Client: What chemical problem does this site pose for a binder? The target is a cupin type-2 domain-containing protein from Christensenella hongkongensis, and the starting design is a helical minibinder of 75 residues.

Target: MQYGIPIPVSSVKADEFGDAQLYACGETDQLSFGVLELPVGKTAGYDAGHKNADEIFYVISGEAVLTYPTTEETVHLKTDDFTLVHRDIPHIVSNPGDGALKFLYATCATRD

Starting design: SELEALIEKVVKEVVEEALKDSDDPEAYEWYLEHALLAARVVVKVEGLKTADEMRKRFKKQFPSVLKDYKRRKAQ

Predicted complex (target, then binder):
């Protein structure tokens, strides 16, 4: 991975993650980030959580519902919303909106 | 409930097929536990009602669960 240059997300090979296209844009020993695109009415892949990393989500466009399956709690995120997902907690994102969902995810290793 | 029983039946079927060549009992226990969590969400969100709908969707969803297990096992 090169530092200090612009890299378009479109240059990253997408992987399937449930019904989402996952563009894994970068990773270090402390940080992992990328972009997901999720069609209307679909559900992204299940994520069992990140044992020693908190995670942020930021909605670039569309709407997302973040579900925590262990408690059945949900968080609704609209365009330009962000949220923090606690380390080691299972979660799954769905798109109940009326357009394609695009969001940034980033995980960061806990301090200590 | 009848829906929950159907979910559990289909999840077990998909998980057993996915792990048919595995000799790792921890993989089965992990996969079943987390696949059930994922399945309940997908069924609720997408309004799935039949075994055939569930099987198709679970086969698409569940590979990420196994990937999570492998990631944690390697750490």
């Amino acid at each position: 991975m090169q530092y200090g240059i612009p890299i378009p997300v479109s240059s990253v090979k997408a992987d399937e993650f449930g019904d989402a296209q996952l563009y894994a844009c970068g990773e270090t020993d402390q940080l992992s980030f990328g972009v997901l695109e999720l069609p209307v009415g679909k559900t992204a892949g299940y994520d069992a959580g990140h044992k020693n990393a908190d995670e942020i989500f930021y909605v670039i466009s569309g709407e997302a519902v973040l579900t925590y399956p262990t408690t059945e709690e949900t968080v609704h995120l609209k365009t330009d919303d962000f949220t923090l997902v606690h380390r080691d907690i299972p979660h799954i994102v769905s798109n109940p909106g009326d357009g394609a969902l695009k969001f940034l995810y980033a995980t960061c290793a806990t301090r200590d | 409930s009848e829906l929950e029983a159907l979910i559990e039946k289909v999840v077990k079927e998909v998980v057993e097929e996915a792990l048919k060549d595995s000799d790792d009992p921890e993989a089965y226990e992990w996969y079943l536990e987390h696949a059930l969590l994922a399945a309940r969400v997908v069924v609720k969100v997408e309004g799935l009602k039949t075994a055939d709908e569930m099987r198709k969707r679970f086969k698409k969803q569940f590979p990420s669960v196994l990937k999570d297990y492998k990631r944690r096992k390697a750490q």

Consultant: The site is mostly loops, so a binder has to pair with exposed backbone, cover a tyrosine and its nonpolar neighbours, and accommodate several acidic side chains. All structures and binding effects discussed here are computed rather than measured.

In the starting model, binder helix 2 lies against target Tyr46, Pro69 and Ile92. Helix 3 follows the target loop from Thr43 to Gly49, hydrogen bonding to its backbone. Each round is compared with the baseline, meaning the best design so far.

Client: What happens on changing binder Val45 to Ala, in helix 2?

Consultant: The change is predicted to be neutral. Valine rests against target Ser94, whereas the shorter alanine only grazes Ser94 and Thr43. Nearby, binder Gln61 loses backbone hydrogen bonds, Arg57 gains a bond to target Thr43, and Lys60 moves its salt bridge from target Glu16 to Asp19. The valine contact appears dispensable, but the starting design remains the baseline.

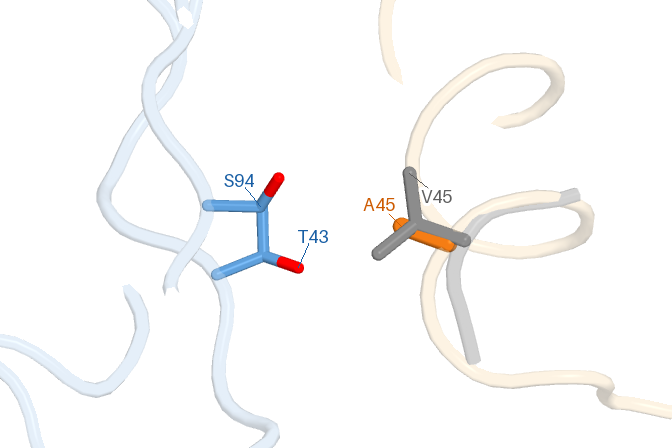
Binder Val45 to Ala beside target Thr43 and Ser94, with the old side chain gray, the new one orange and target residues blue. Only one of the repeated predictions is pictured each time, with dashes for its possible hydrogen bonds; the discussion ignores those that don't recur across predictions.

Client: And Tyr28 to Lys with Tyr31 to Ser, both in helix 2?

Consultant: Together they are predicted to be beneficial, and both enter the baseline. Neither position holds a lasting contact with the target, before or after. Elsewhere, binder Ser64 gains packing against target Gly45 and Tyr46, while Gln61 loses its bond to target Thr43. Replacing bulky rings with polar side chains may alter how the helices settle, but the contacts do not clearly explain the gain.

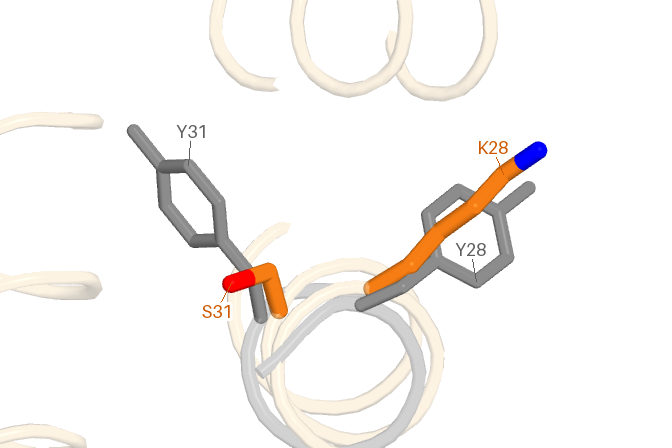
Binder Tyr28 to Lys and Tyr31 to Ser, with no target residue near enough to draw.

Client: How about Gln61 to Ser and Arg72 to Gln, in helix 3?

Consultant: That pair is predicted to be deleterious, so it is dropped. Binder Gln61 hydrogen bonds to the backbone of target Ala44 and Tyr46 and lies against Gly45. Binder Arg72 bonds to the backbone of target Ala48 and Gly49 and forms a salt bridge with Asp88. Neither replacement keeps a steady contact. Serine is probably too short, and glutamine lacks arginine's charge and reach, though their shares of the loss cannot be separated.

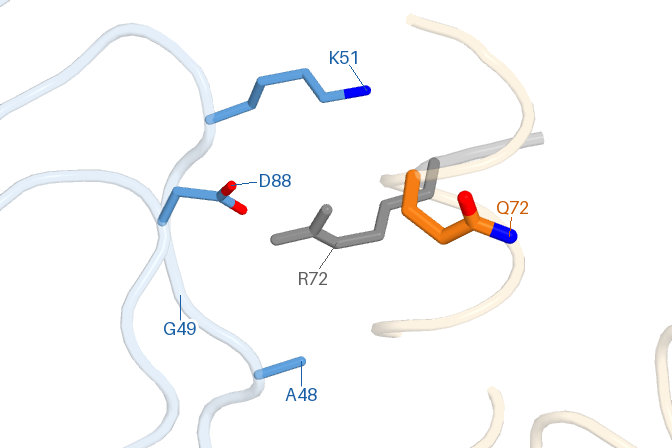
Binder Arg72 to Gln with target Ala48, Gly49, Lys51 and Asp88.

Client: What comes of Ala38 to Phe in helix 2, plus Lys60 to Glu in helix 3?

Consultant: This round is predicted to be harmful, and the baseline stands. Alanine touches target Tyr46, and phenylalanine extends that to Gly45 and Ile92. However, binder Gln61 trades its hold on target Ala44, Gly45 and Tyr46 for a bond to Thr43. Glutamate at binder position 60 also gives up lysine's salt bridge to target Glu16 and its packing on Gly18 and Asp19. Repulsion from that acidic patch is plausible, but either change could contribute.

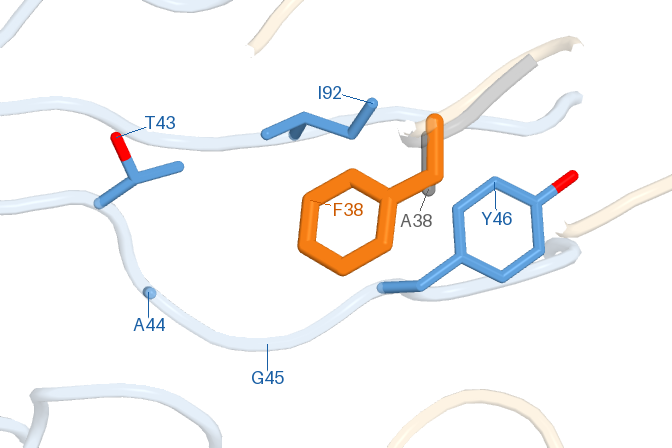
Binder Ala38 to Phe with target Thr43, Ala44, Gly45, Tyr46 and Ile92.

Client: What about Ala38 to Thr, paired with Arg71 to Gln in helix 3?

Consultant: The combination is predicted to be strongly deleterious and is not kept. Threonine retains contact with target Tyr46 and adds Ile92, but binder Val41 leaves target Pro69, and binder Gln61 loses target Gly45 and Tyr46. Binder Arg71's salt bridge to target Asp47 and backbone bond to Gly49 also disappear. A branched, polar side chain may fit poorly at position 38, although this round does not isolate it.

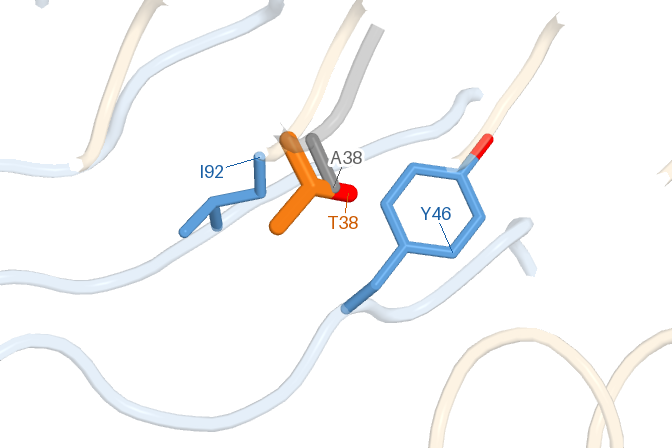
Binder Ala38 to Thr beside target Tyr46 and Ile92.

Client: And Lys12 to Arg, in helix 1?

Consultant: It is predicted to be harmless, with no gain, so Lys12 stays. Neither side chain engages the target steadily, and the positive charge is preserved. Binder Ser64 stops packing against target Tyr46, apparently at little cost.

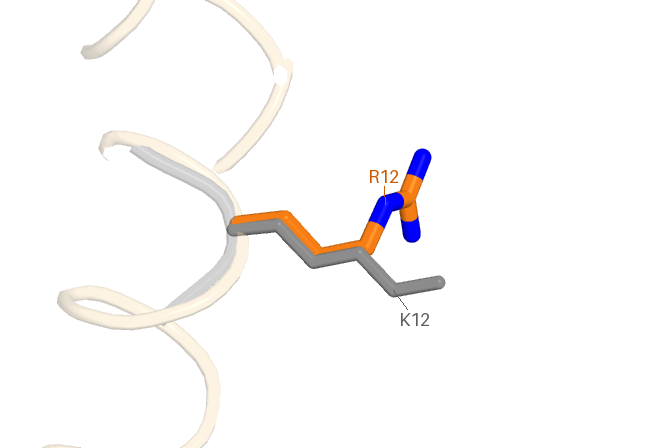
Binder Lys12 to Arg, with no target residue close enough to show.

Client: What does Val45 to Ala do alongside Ala51 to Pro, in helix 3?

Consultant: This pair is predicted to be helpful, and both changes are carried forward. Binder Ala45 again only brushes target Thr43 and Ser94, and position 51 has no steady target contact in either form. Since Val45 to Ala alone is neutral on the starting design, proline is the likelier contributor. Its restricted backbone often suits the beginning of a helix, where it sits here, but the contacts offer no explanation.

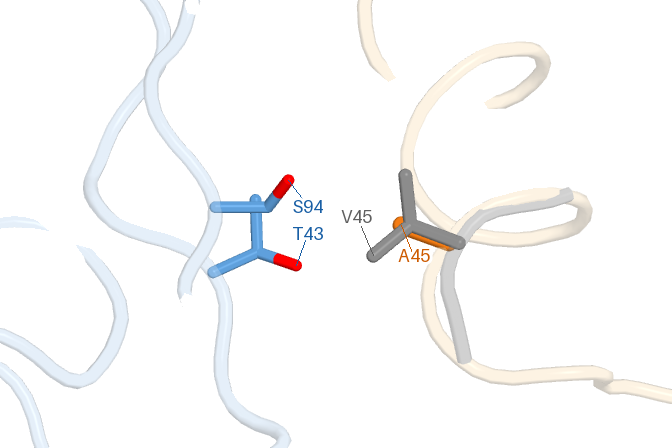
Binder Val45 to Ala near target Thr43 and Ser94.

Client: How do Ala38 to Phe and, in helix 3, Asp68 to Glu fare?

Consultant: They are predicted to be neutral together, and neither is adopted. Phenylalanine again reaches target Gly45, Tyr46 and Ile92. Glutamate keeps aspartate's backbone bond to target Ala48 and adds packing on Tyr46 and Asp47, while still facing Asp47's negative charge. Meanwhile, binder Val42 and Glu46 lose contacts with target Thr43, so gains and losses may cancel. A large ring can evidently fit at position 38, at least in this pairing.

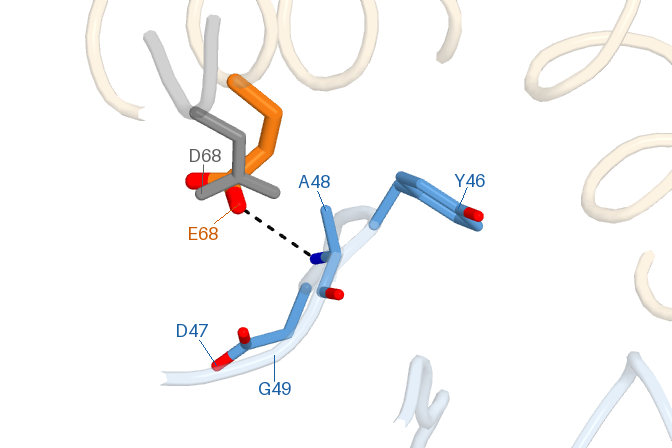
Binder Asp68 to Glu with target Tyr46, Asp47, Ala48 and Gly49.

Client: What about Arg71 to Glu by itself?

Consultant: The charge reversal is predicted to be neutral, leaving the baseline as it is. Arginine's salt bridge to target Asp47 and bond to the Gly49 backbone vanish, and glutamate makes no lasting contact in their place. Those interactions therefore seem to matter little. That shifts suspicion toward threonine in the earlier pairing of Ala38 to Thr with Arg71 to Gln.

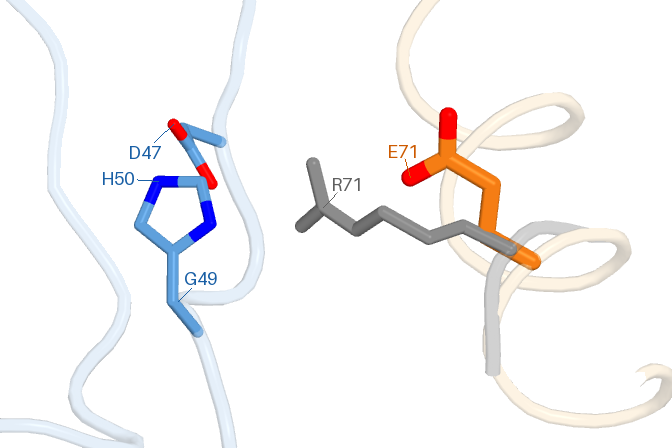
Binder Arg71 to Glu with target Asp47, Gly49 and His50.

Client: And Arg57 to Gln, in helix 3?

Consultant: This change is predicted to be strongly beneficial, and it joins the baseline. Arginine forms a salt bridge with target Asp19, which glutamine hardly reaches. Binder Lys60 takes over that bridge, leaving target Glu16 and Gly18. Removing a neighbouring positive charge might let Lys60 pair more favorably with Asp19. Yet the same switch of partners occurs in the neutral first round, so it cannot by itself explain so large a gain.

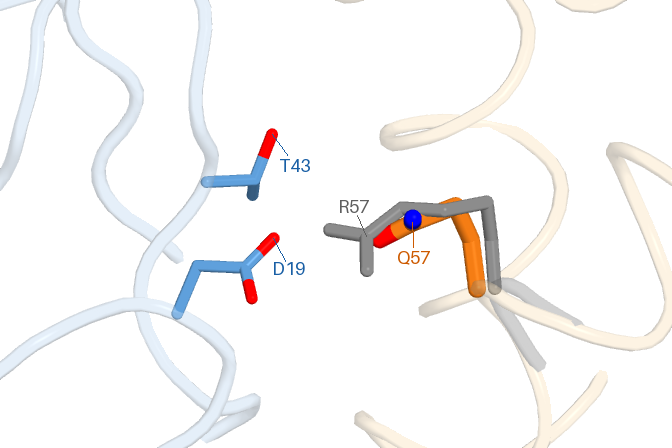
Binder Arg57 to Gln beside target Asp19 and Thr43.

Client: What follows from Leu37 to Phe with Glu46 to Gln, both in helix 2?

Consultant: The pair is predicted to be deleterious and is set aside. Phenylalanine covers target Tyr46, Pro69 and Thr70, as leucine does. Glutamine keeps the hydrogen bonds to target Thr43 and removes a negative charge near Asp19, but loses contact with target Lys42. Glutamate's charge may be useful beside that lysine, or the ring may fit less well than leucine. This round cannot tell which.

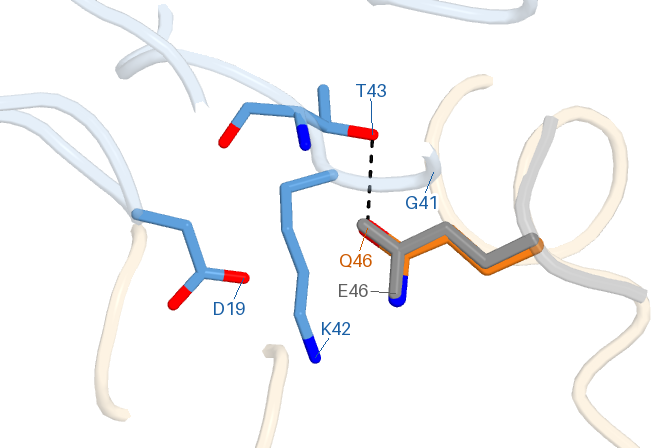
Binder Glu46 to Gln with target Asp19, Gly41, Lys42 and Thr43.

Client: How about Met54 to Leu with Asp68 to Glu, in helix 3?

Consultant: These are predicted to be very harmful, so the baseline holds. Binder position 54 has no steady target contact with either side chain. Binder Glu68 still touches target Ala48, but here lacks aspartate's hydrogen bond to its backbone. That loss could matter, as could altered packing within the binder around Leu54. Asp68 to Glu also appears in a neutral pair, so it cannot simply take the blame.

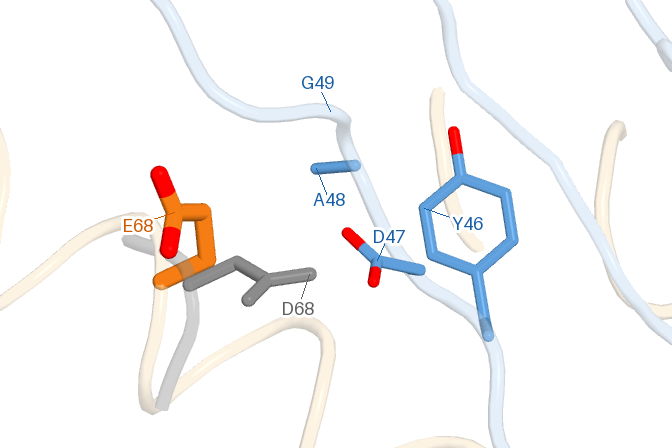
Binder Asp68 to Glu beside target Tyr46, Asp47, Ala48 and Gly49.

Client: What does Val42 to Asp do, in helix 2?

Consultant: It is predicted to be strongly deleterious, and valine stays. Aspartate still lies against target Thr43, but binder Leu37 loses its packing on target Tyr46 and Thr70. A carboxylate is costly to remove from water, and putting it in valine's place probably disturbs the seating of helix 2.

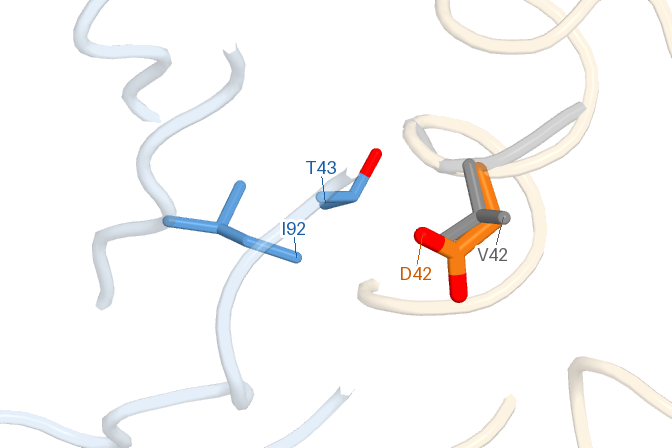
Binder Val42 to Asp with target Thr43 and Ile92.

Client: And Val42 to Lys?

Consultant: Lysine too is predicted to be very harmful and is not kept. It exchanges valine's packing on target Thr43 for a salt bridge with Asp19. Binder Leu37 again loses target Tyr46 and Thr70, and binder Lys60 stops packing on Asp19. With both charges faring badly, the likely need here is a compact nonpolar side chain, which a new salt bridge does not replace.

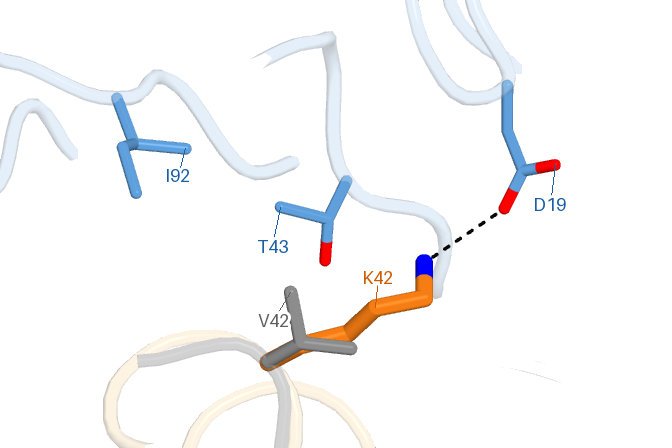
Binder Val42 to Lys with target Asp19, Thr43 and Ile92.

Client: What about Gln61 to Leu with Arg71 to Tyr?

Consultant: This round is predicted to be strongly deleterious, and neither change is retained. Leucine keeps contact with target Gly45, but its side chain cannot make glutamine's hydrogen bonds to the Ala44 and Tyr46 backbone. Binder Arg71 only skims target His50 in this baseline, and tyrosine finds no steady partner. Since position 71 tolerates glutamate, losing the Gln61 amide is the more likely cause.

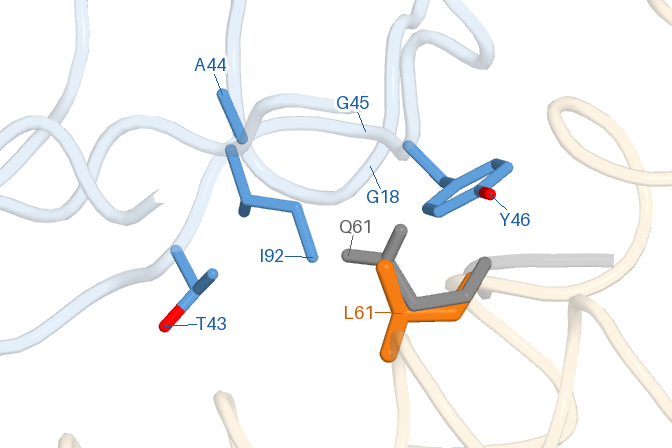
Binder Gln61 to Leu with target residues including Ala44, Gly45 and Tyr46.

Client: And Ala38 to Ile with Glu46 to Leu?

Consultant: Together they are predicted to be very harmful, and the baseline is unchanged. Binder Ala38 ordinarily rests on target Tyr46, while binder Glu46 hydrogen bonds to target Thr43 and touches Lys42. The variant has no reliably modelled placement on the target, so its contacts are unknown. Crowding by branched isoleucine and loss of glutamate's hydrogen bonds are both possible causes.

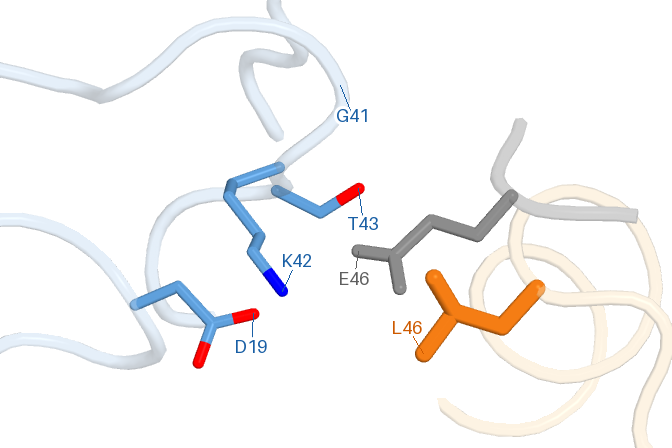
Binder Glu46 to Leu with target Asp19, Gly41, Lys42 and Thr43.

Client: Which design comes out best overall?

Consultant: It is this one: SELEALIEKVVKEVVEEALKDSDDPEAKEWSLEHALLAARVVVKAEGLKTPDEMRKQFKKQFPSVLKDYKRRKAQ

It carries Tyr28 to Lys, Tyr31 to Ser, Val45 to Ala, Ala51 to Pro and Arg57 to Gln. Together these are predicted to be strongly beneficial relative to the start, and the interface is modelled with confidence. None of the new side chains makes a substantial target contact, so their benefit appears indirect.

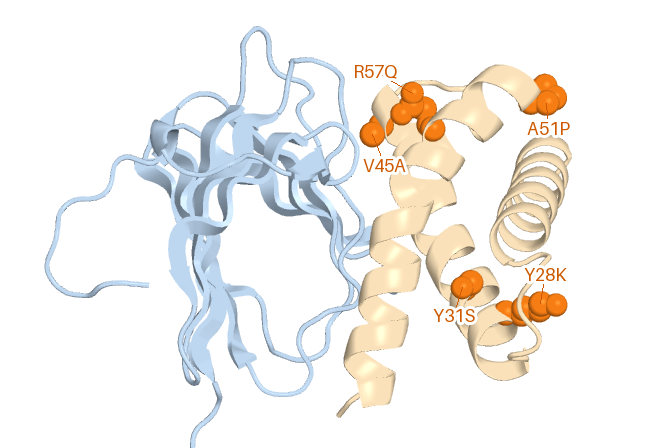
The whole final complex, with the target pale blue, the binder pale orange and side chains that differ from the start as orange spheres.

Client: So what does this target want from a binder?

Consultant: The predictions favor a largely nonpolar face on helix 2, with binder Leu37, Ala38 and Val41 covering the patch around target Tyr46, Pro69 and Ile92, and binder Val42 against target Thr43. They also favor polar side chains that reach the target's loop backbone: binder Glu46, Gln61, Asp68 and Arg72, the last also pairing with target Asp88. Support for these polar positions comes from paired changes. Binder Trp30, His34, Ser64 and Val65 contact the same loop but, like Val41, are never varied.

Near target Asp19, the favored arrangement is neutral Gln57 with positive Lys60 on the binder, while positions 45 and 71 appear tolerant. The predictions argue most clearly against a charge at binder position 42 and, less certainly, against threonine or isoleucine at 38, an acid at 60, and replacements that give up hydrogen bonds to the loop backbone.